Side-chain replacements in a nanobody directed at a PIG-L family deacetylase

Target, a PIG-L family deacetylase from Alphaproteobacteria: MTERYNAPLLAAAAAAPFATIDELSGGGAVLVLAPHPDDETLACGAAIAAAAEAEIEVRVAIVTDGSRSHRASARFPAERLAALRRREVTRAVGILSEGHVTPIWLGYTDLAAPEDEATFLELADRLGDLSGISAVWTTWGGDPHPDHLRTWRLALWLSARLGSQLWGCPVWGRLGTSWPVPRAMRRFASDPWRPRKARAVEAHVSQMTRLIDDDPDGFMMPPGLKTHFIATDEIFIRS

Starting nanobody: DVQLQASGGGSVQAGGSLRLSCVASQNISRFVKLGWYRQVPGSQRERVALIKVVYIEYAGSVEGRFTISRDNAKNSIYLQMNNLKPEDSAVYYCRAMGEDDYWGQGTQVTVSS

Structure prediction before any mutation:
Amino acid sequence: MTERYNAPLLAAAAAAPFATIDELSGGGAVLVLAPHPDDETLACGAAIAAAAEAEIEVRVAIVTDGSRSHRASARFPAERLAALRRREVTRAVGILSEGHVTPIWLGYTDLAAPEDEATFLELADRLGDLSGISAVWTTWGGDPHPDHLRTWRLALWLSARLGSQLWGCPVWGRLGTSWPVPRAMRRFASDPWRPRKARAVEAHVSQMTRLIDDDPDGFMMPPGLKTHFIATDEIFIRS
Amino acid sequence: DVQLQASGGGSVQAGGSLRLSCVASQNISRFVKLGWYRQVPGSQRERVALIKVVYIEYAGSVEGRFTISRDNAKNSIYLQMNNLKPEDSAVYYCRAMGEDDYWGQGTQVTVSS
């Protein structure tokens, strides 16, 4: 398979300064908002591992249940797929954090991530005491996926209320976007964390393999793209 | 509620070309899968071309001859069909998949030898 990458974005990222984990955390605890189970690992898994190693408090919240990646599968109807993906992300985050972090499962339906303030307030209440959060990490709003844009808007709303930093980490924006190339980027050097990130990526078995093979339109991460996420520096776009 | 309007079908001799268009009543950037399917009477609809976010898949029988594309500004999906064969004769349906799954009304393509 031939990947068509977003060359302007990746070139801008390659020219961006490196960030330390302390810079990315904003001096306090970090909240990661992942639209689907796997986005936390793909977007910023190396940074999550580094934060855990540095004993920075990390909370990982999974917004949607990922239940629609294989809509036509008879073997994995929506409820069963959601349960499987919850187990996968729990294992992935456990690998990244060496067992110190269990993700918060928000359970919204895939392709129906929250988009109104009333729901944002309910979600924020479920996240518990956020007073120590100094940075929010999420997927970049320029990713061409509706749940990524909705979660970006949630993160904008939440970070404004907390007074925290907000960093967007492109996943699908690495392949293409309708957004302009951003100006405020950092790279996070992933090399020291690559073995751990690779194990966490592979823990998302339903997304990374043909485990679910009875839906011809179902998602499977192309191997070249999987290698790209594991092997390249993570991108943090300052909001 | 999304309406998809397919057009551009017609009759053409083998070796010819056609371009199909599908205009959506809402912003197509909200969909995660956009595609074209075709159906011959008495058969199941078969996938012709599918855009999965940023990845494109084609049926083997059309690869190299057909090109799917999208224009978000015009809320449109296109299928450029080159080197058409009689076996390509079918009703072609566009599909948009997001929270719900939407189909166009279809447009007939007839390829004569």

The site comprised mostly loop residues of the target, along with helical Pro146, Trp172 and Leu175. Binder Lys33, Tyr37, Arg47, Leu50, Lys52 and Arg95 surrounded target Asp217. Binder Val32 lay against target Leu111, His145 and Pro146, while Val53 and Val54 in CDR2 met the target's Pro144, Trp172 and Leu175. In CDR3, the Gly98 backbone hydrogen-bonded to target Arg71.

All structures and effects on binding were computed, and none was measured. Numbering is sequential along each chain and follows no antibody scheme. Replacements were always in the binder, and each mutant was compared with its parent, the best design up to that point.

(1) K52R with V54F was expected to make binding neither stronger nor weaker. Phe54 extended its contacts from target Leu175 to Trp172, Phe219, Pro222 and Leu225. Arg52 kept a hydrogen bond to the target Asp217 backbone but lost lysine's packing there and its bond to Gly218. Gain and loss may have cancelled, and the parent was retained.

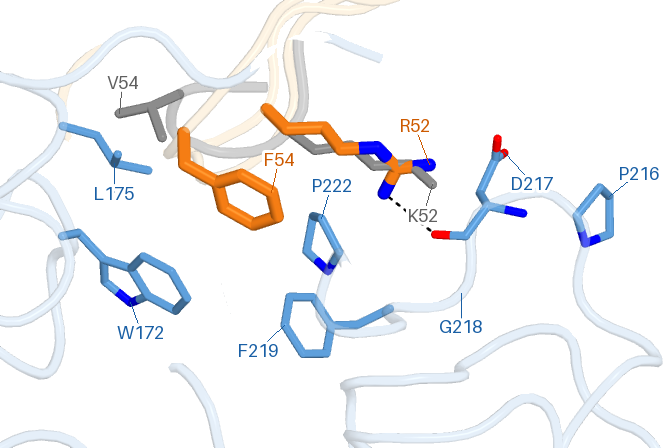
V54F and K52R near target Trp172, Leu175, Asp217 and Phe219, with old side chains gray, new ones orange and target residues blue. These views use one predicted model apiece and draw its polar contacts as dashes; only those that persist from model to model count as bonds in the text.

(2) The V54A mutant gained predicted affinity and became the parent. Valine had touched only target Leu175, whereas alanine also reached Trp172. Binder Val53 gained target His145, and Tyr37 replaced Lys52 in packing against target Asp217. Removing the branched side chain may have let CDR2 settle more favorably.

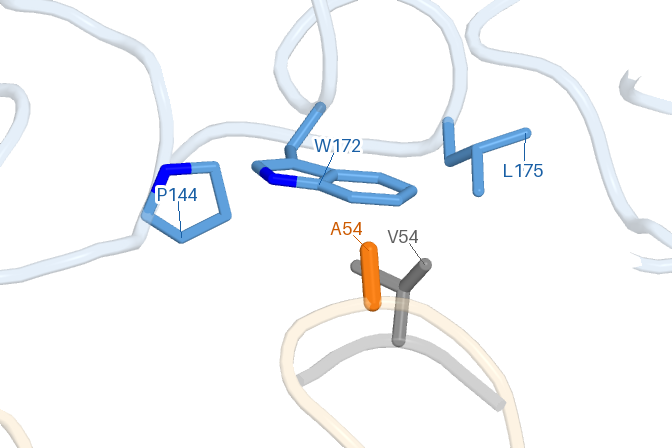
V54A with target Pro144, Trp172 and Leu175.

(3) The K52F/V53P mutant was predicted to bind far worse than the parent. Phe52 could not supply lysine's hydrogen bond to the target Gly218 backbone and found no lasting partner. Pro53 only grazed target Pro144 and His145 and lost Trp172, while binder Val32 left Pro146. Either replacement could have unseated CDR2.

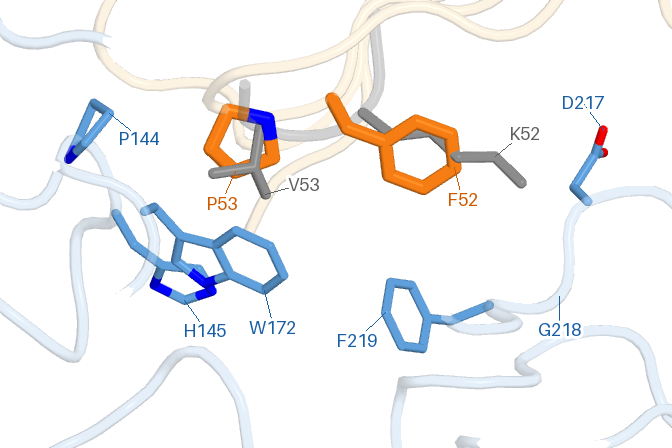
K52F and V53P with target Pro144, His145, Trp172 and Gly218.

(4) With S29V and R30T, predicted affinity decreased. These CDR1 positions merely brushed target Pro146 both before and after, so their own contacts did not explain the result. Binder Val53 lost target His145, hinting at an indirect effect.

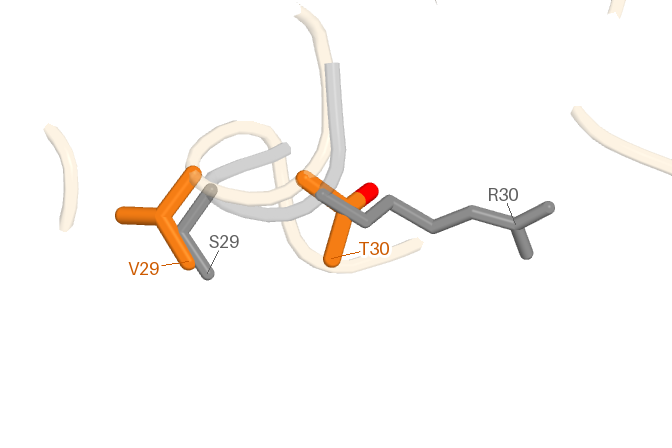
S29V and R30T, with no target residue near enough to be drawn.

(5) For Y55W with G98M, the prediction was weaker binding. The parent's Tyr55 rested against target Trp172, Leu175, Phe219 and Pro222, and the larger tryptophan kept these except Leu175. Met98 preserved the backbone bond to target Arg71, and binder Glu63 gained one to the target Met1 backbone. These modest changes did not single out a cause.

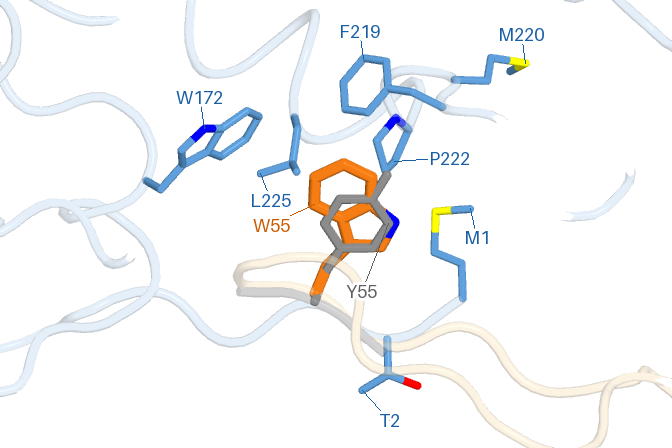
Y55W with target Trp172, Phe219, Met220 and Pro222.

(6) A54L was expected to weaken binding greatly. Alanine had fitted against target Trp172 and Leu175, but with leucine the complex could not be modelled reliably. Crowding was plausible, although the larger Phe54 had been tolerated alongside K52R, so size alone was an insufficient explanation.

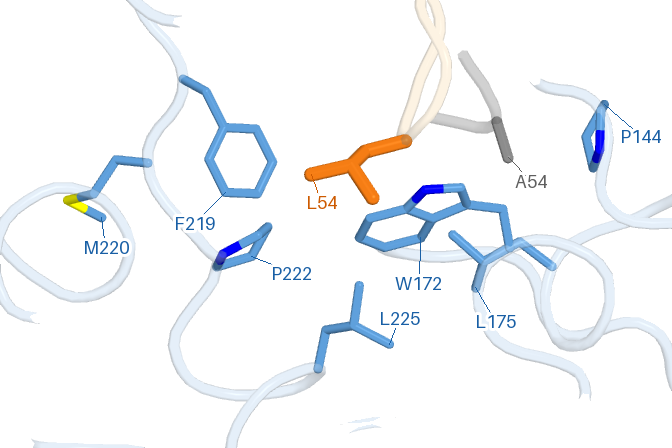
A54L with target Trp172, Leu175 and Phe219.

(7) The V32A/G98V mutant lost much predicted affinity, and its placement on the target was uncertain. Alanine offered less nonpolar surface where Val32 had met target Leu111, His145 and Pro146. Branched Val98 may have strained the backbone that bonded to target Arg71. The two effects could not be separated.

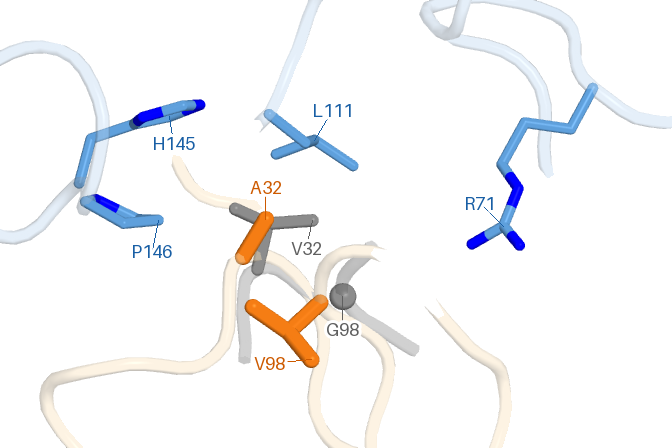
V32A and G98V with target Arg71, Leu111, His145 and Pro146.

(8) The M97Q/E99W mutant outperformed the parent in predicted binding and succeeded it. Gln97 rested against target Arg71, whereas methionine had lacked a stable contact. Trp99 kept glutamate's backbone bond to target Arg68, added one to Arg71, and lay against Arg68, Thr109, Leu111 and Ala112, a partly nonpolar surface suited to an indole ring. Binder Tyr55 also gained a hydrogen bond to the target Met220 backbone, and Lys52 resumed packing against Asp217 in place of Tyr37. Neither replacement could be credited alone.

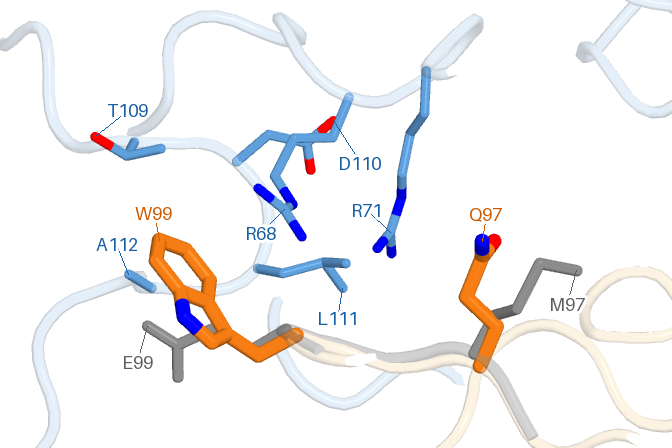
M97Q and E99W with target Arg68, Arg71, Thr109, Leu111 and Ala112.

(9) With V53M and A54S, predicted affinity fell sharply. Met53 kept target His145 and Trp172 but lost Pro144, while Ser54 stayed beside Leu175 and bonded to the Gly176 backbone. Binder Tyr37 lost its hydrogen bond to target Asp217, and Leu50 and Lys52 their packing there, suggesting a shift that disturbed the polar anchor.

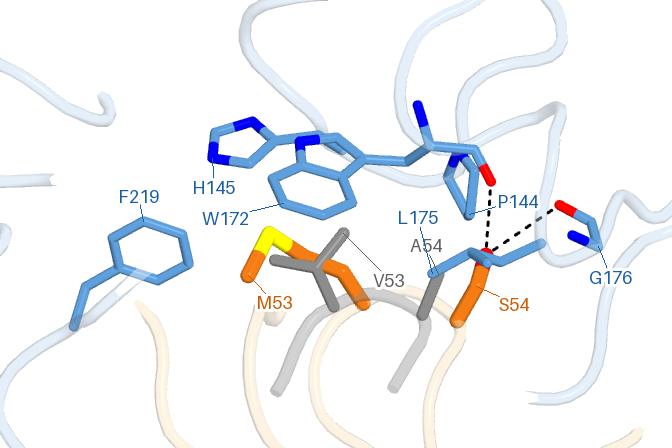
V53M and A54S with target His145, Trp172, Leu175 and Gly176.

(10) For L50G, the prediction was much weaker binding. Leucine had lain against target Asp217, and glycine left no side chain to do so. Binder Lys52 also lost its packing there, and Tyr55 its bond to target Met220, though it regained Leu175. Leu50 probably both shielded the aspartate and supported CDR2.

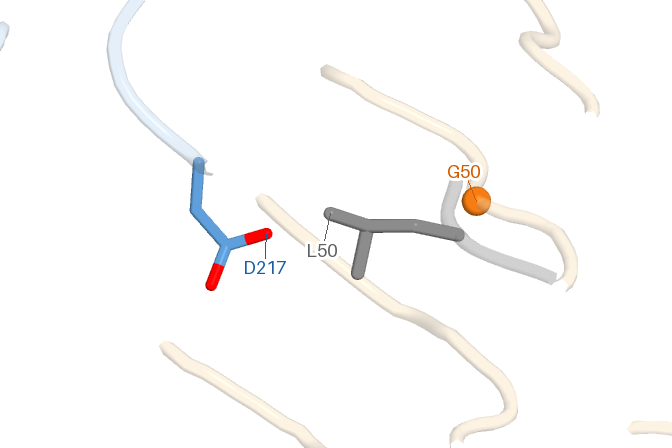
L50G with target Asp217.

(11) W99M was expected to leave binding about the same, and the parent was kept. Methionine retained the backbone bond to target Arg71 and the packing against Leu111 and Ala112, but gave up Arg68 and Thr109. A long nonpolar side chain apparently sufficed without an aromatic ring.

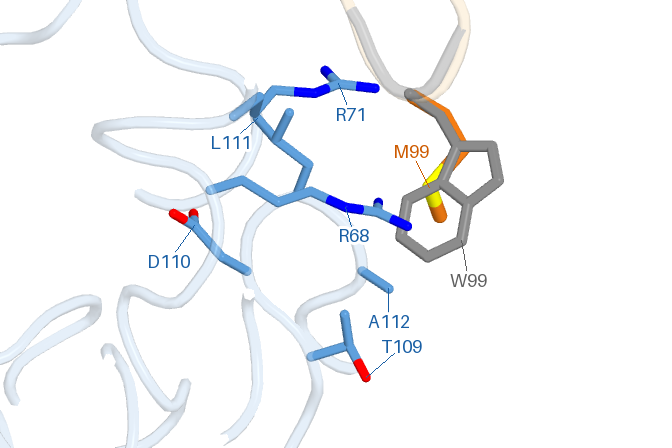
W99M with target Arg68, Arg71, Leu111 and Ala112.

(12) The V32L/Y55W mutant suffered a large loss of predicted affinity and gave no dependable model of the complex. Leucine may have overfilled the space that Val32 occupied beside target Leu111, His145 and Pro146. Tryptophan lacked tyrosine's hydroxyl, a likely donor to the target Met220 backbone. Either could have been responsible.

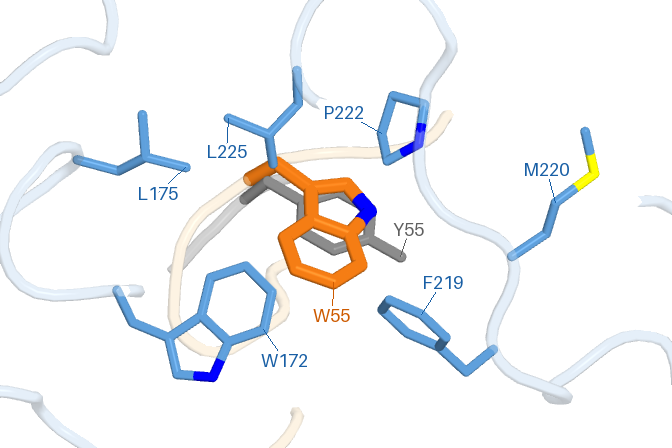
Y55W with target Trp172, Phe219, Met220 and Pro222.

(13) The Y55V/Q97W mutant fared far worse than the parent in predicted binding, and its position on the target remained unresolved. Valine was probably too short to reproduce the contacts of Tyr55 with target Trp172, Phe219, Met220 and Pro222. Tryptophan may also have been too bulky where Gln97 met target Arg71.

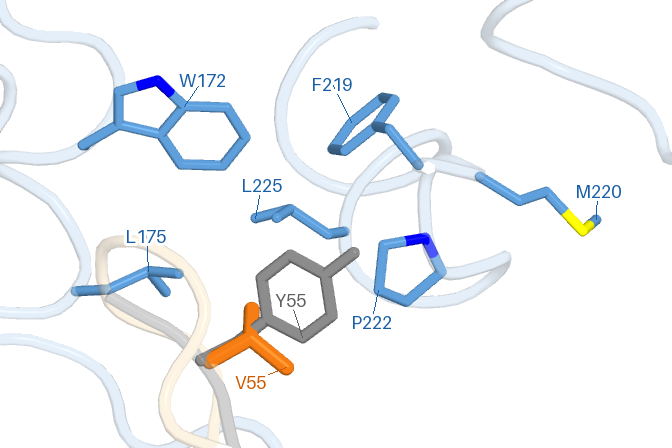
Y55V, overlaid on the parent's pose, with target Trp172, Phe219, Met220 and Pro222.

(14) With K52H and Q97E, predicted affinity dropped steeply. His52 touched target Phe219 but lost lysine's bonds to the Asp217 and Gly218 backbone. Binder Leu50 left target Asp217, Tyr55 lost Met220, and the Gly98 backbone switched from Arg71 to Arg68. New salt bridges from binder Glu97 and Asp101 to target Arg71 apparently did not compensate.

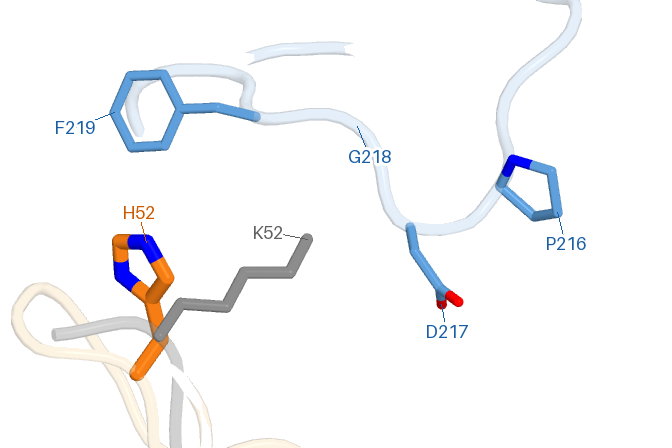
K52H with target Asp217, Gly218 and Phe219.

(15) For R30S with K33N, the prediction was stronger binding, and this mutant became the parent. Ser30, like arginine, only skimmed target Pro146, and Asn33 gave up lysine's hydrogen bond to the target Asp217 backbone. Binder Val53 also lost target Pro144, and Trp99 lost Ala112. The contacts did not explain the gain, although removing positive charge from CDR1 may have contributed.

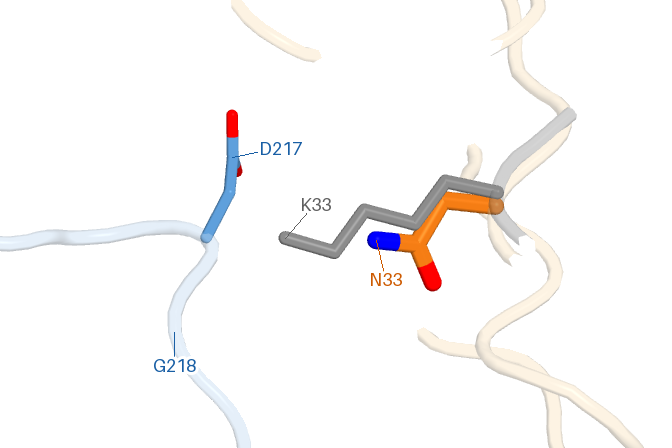
K33N with target Asp217 and Gly218.

(16) A54S with W99V was expected to weaken binding, and the parent stood. Ser54 kept alanine's contacts with target Trp172 and Leu175 but brought a hydroxyl to a nonpolar surface. Val99 retained only the backbone bond to target Arg71, losing Arg68, Thr109 and Leu111. It may have lacked the reach that methionine and tryptophan shared.

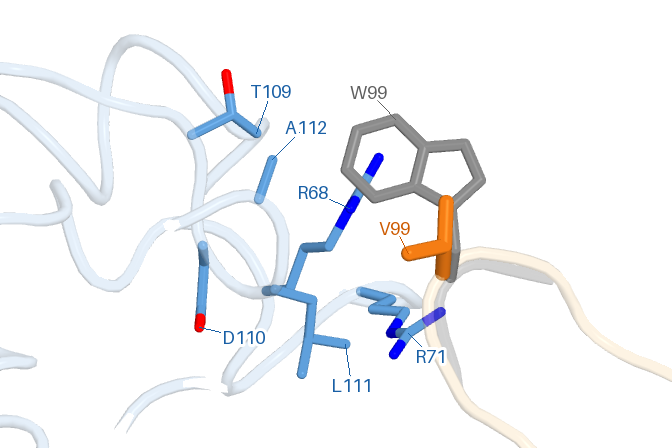
W99V with target Arg68, Arg71, Thr109 and Leu111.

(17) The R95V/W99F mutant lost a great deal of predicted affinity. Val95 abolished arginine's salt bridge to target Asp217, while binder Leu50, Lys52 and Tyr55 lost contacts with target Asp217, Gly218 and Met220, respectively. Phe99 covered target Thr109, Leu111 and Ala112 but lost the backbone bond to Arg71. The missing salt bridge was the likelier cause, though it was not tested alone.

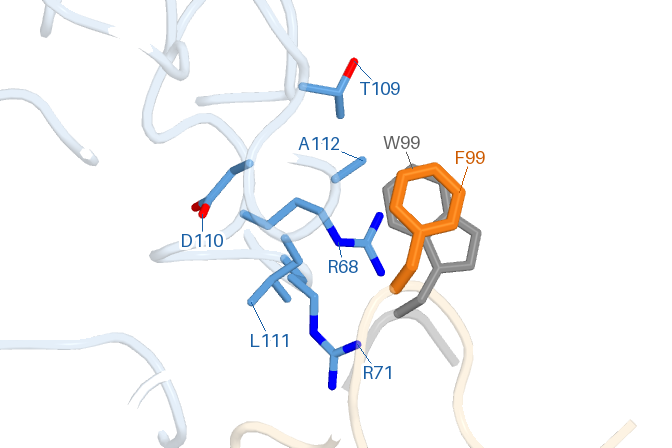
W99F with target Arg68, Arg71, Thr109, Leu111 and Ala112.

The best design overall was mutant 15, carrying R30S, K33N, V54A, M97Q and E99W. Its interface was modelled with confidence, and it was predicted to bind far better than the starting nanobody.

Final nanobody: DVQLQASGGGSVQAGGSLRLSCVASQNISSFVNLGWYRQVPGSQRERVALIKVAYIEYAGSVEGRFTISRDNAKNSIYLQMNNLKPEDSAVYYCRAQGWDDYWGQGTQVTVSS

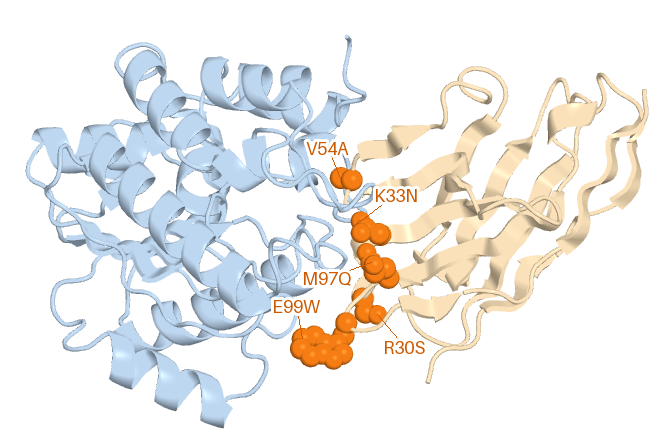
The final complex, with the target pale blue, the binder pale orange and side chains differing from the start as orange spheres.

The predictions favored enclosing target Asp217 with salt bridges from binder Arg47 and Arg95, a hydrogen bond from Tyr37, and packing from Leu50 and Lys52, the latter also bonding to target Gly218. Along the target's nonpolar surface from Leu111 and His145 to Trp172, Leu175 and Phe219, they favored valines at binder positions 32 and 53, alanine at 54, and tyrosine at 55, which also reached the Met220 backbone. In CDR3, they favored Gln97 and Gly98 beside target Arg71, and a long nonpolar residue at 99, tryptophan or methionine, against target Leu111. Positive charges at binder positions 30 and 33 were dispensable.

The clearest replacements to avoid were glycine at 50 and leucine at 54, each strongly disfavored on its own. Evidence from paired replacements also argued against resizing Val32 or Tyr55, placing a ring at 52, changing Val53, introducing serine at 54, shortening 99 to valine or removing Arg95.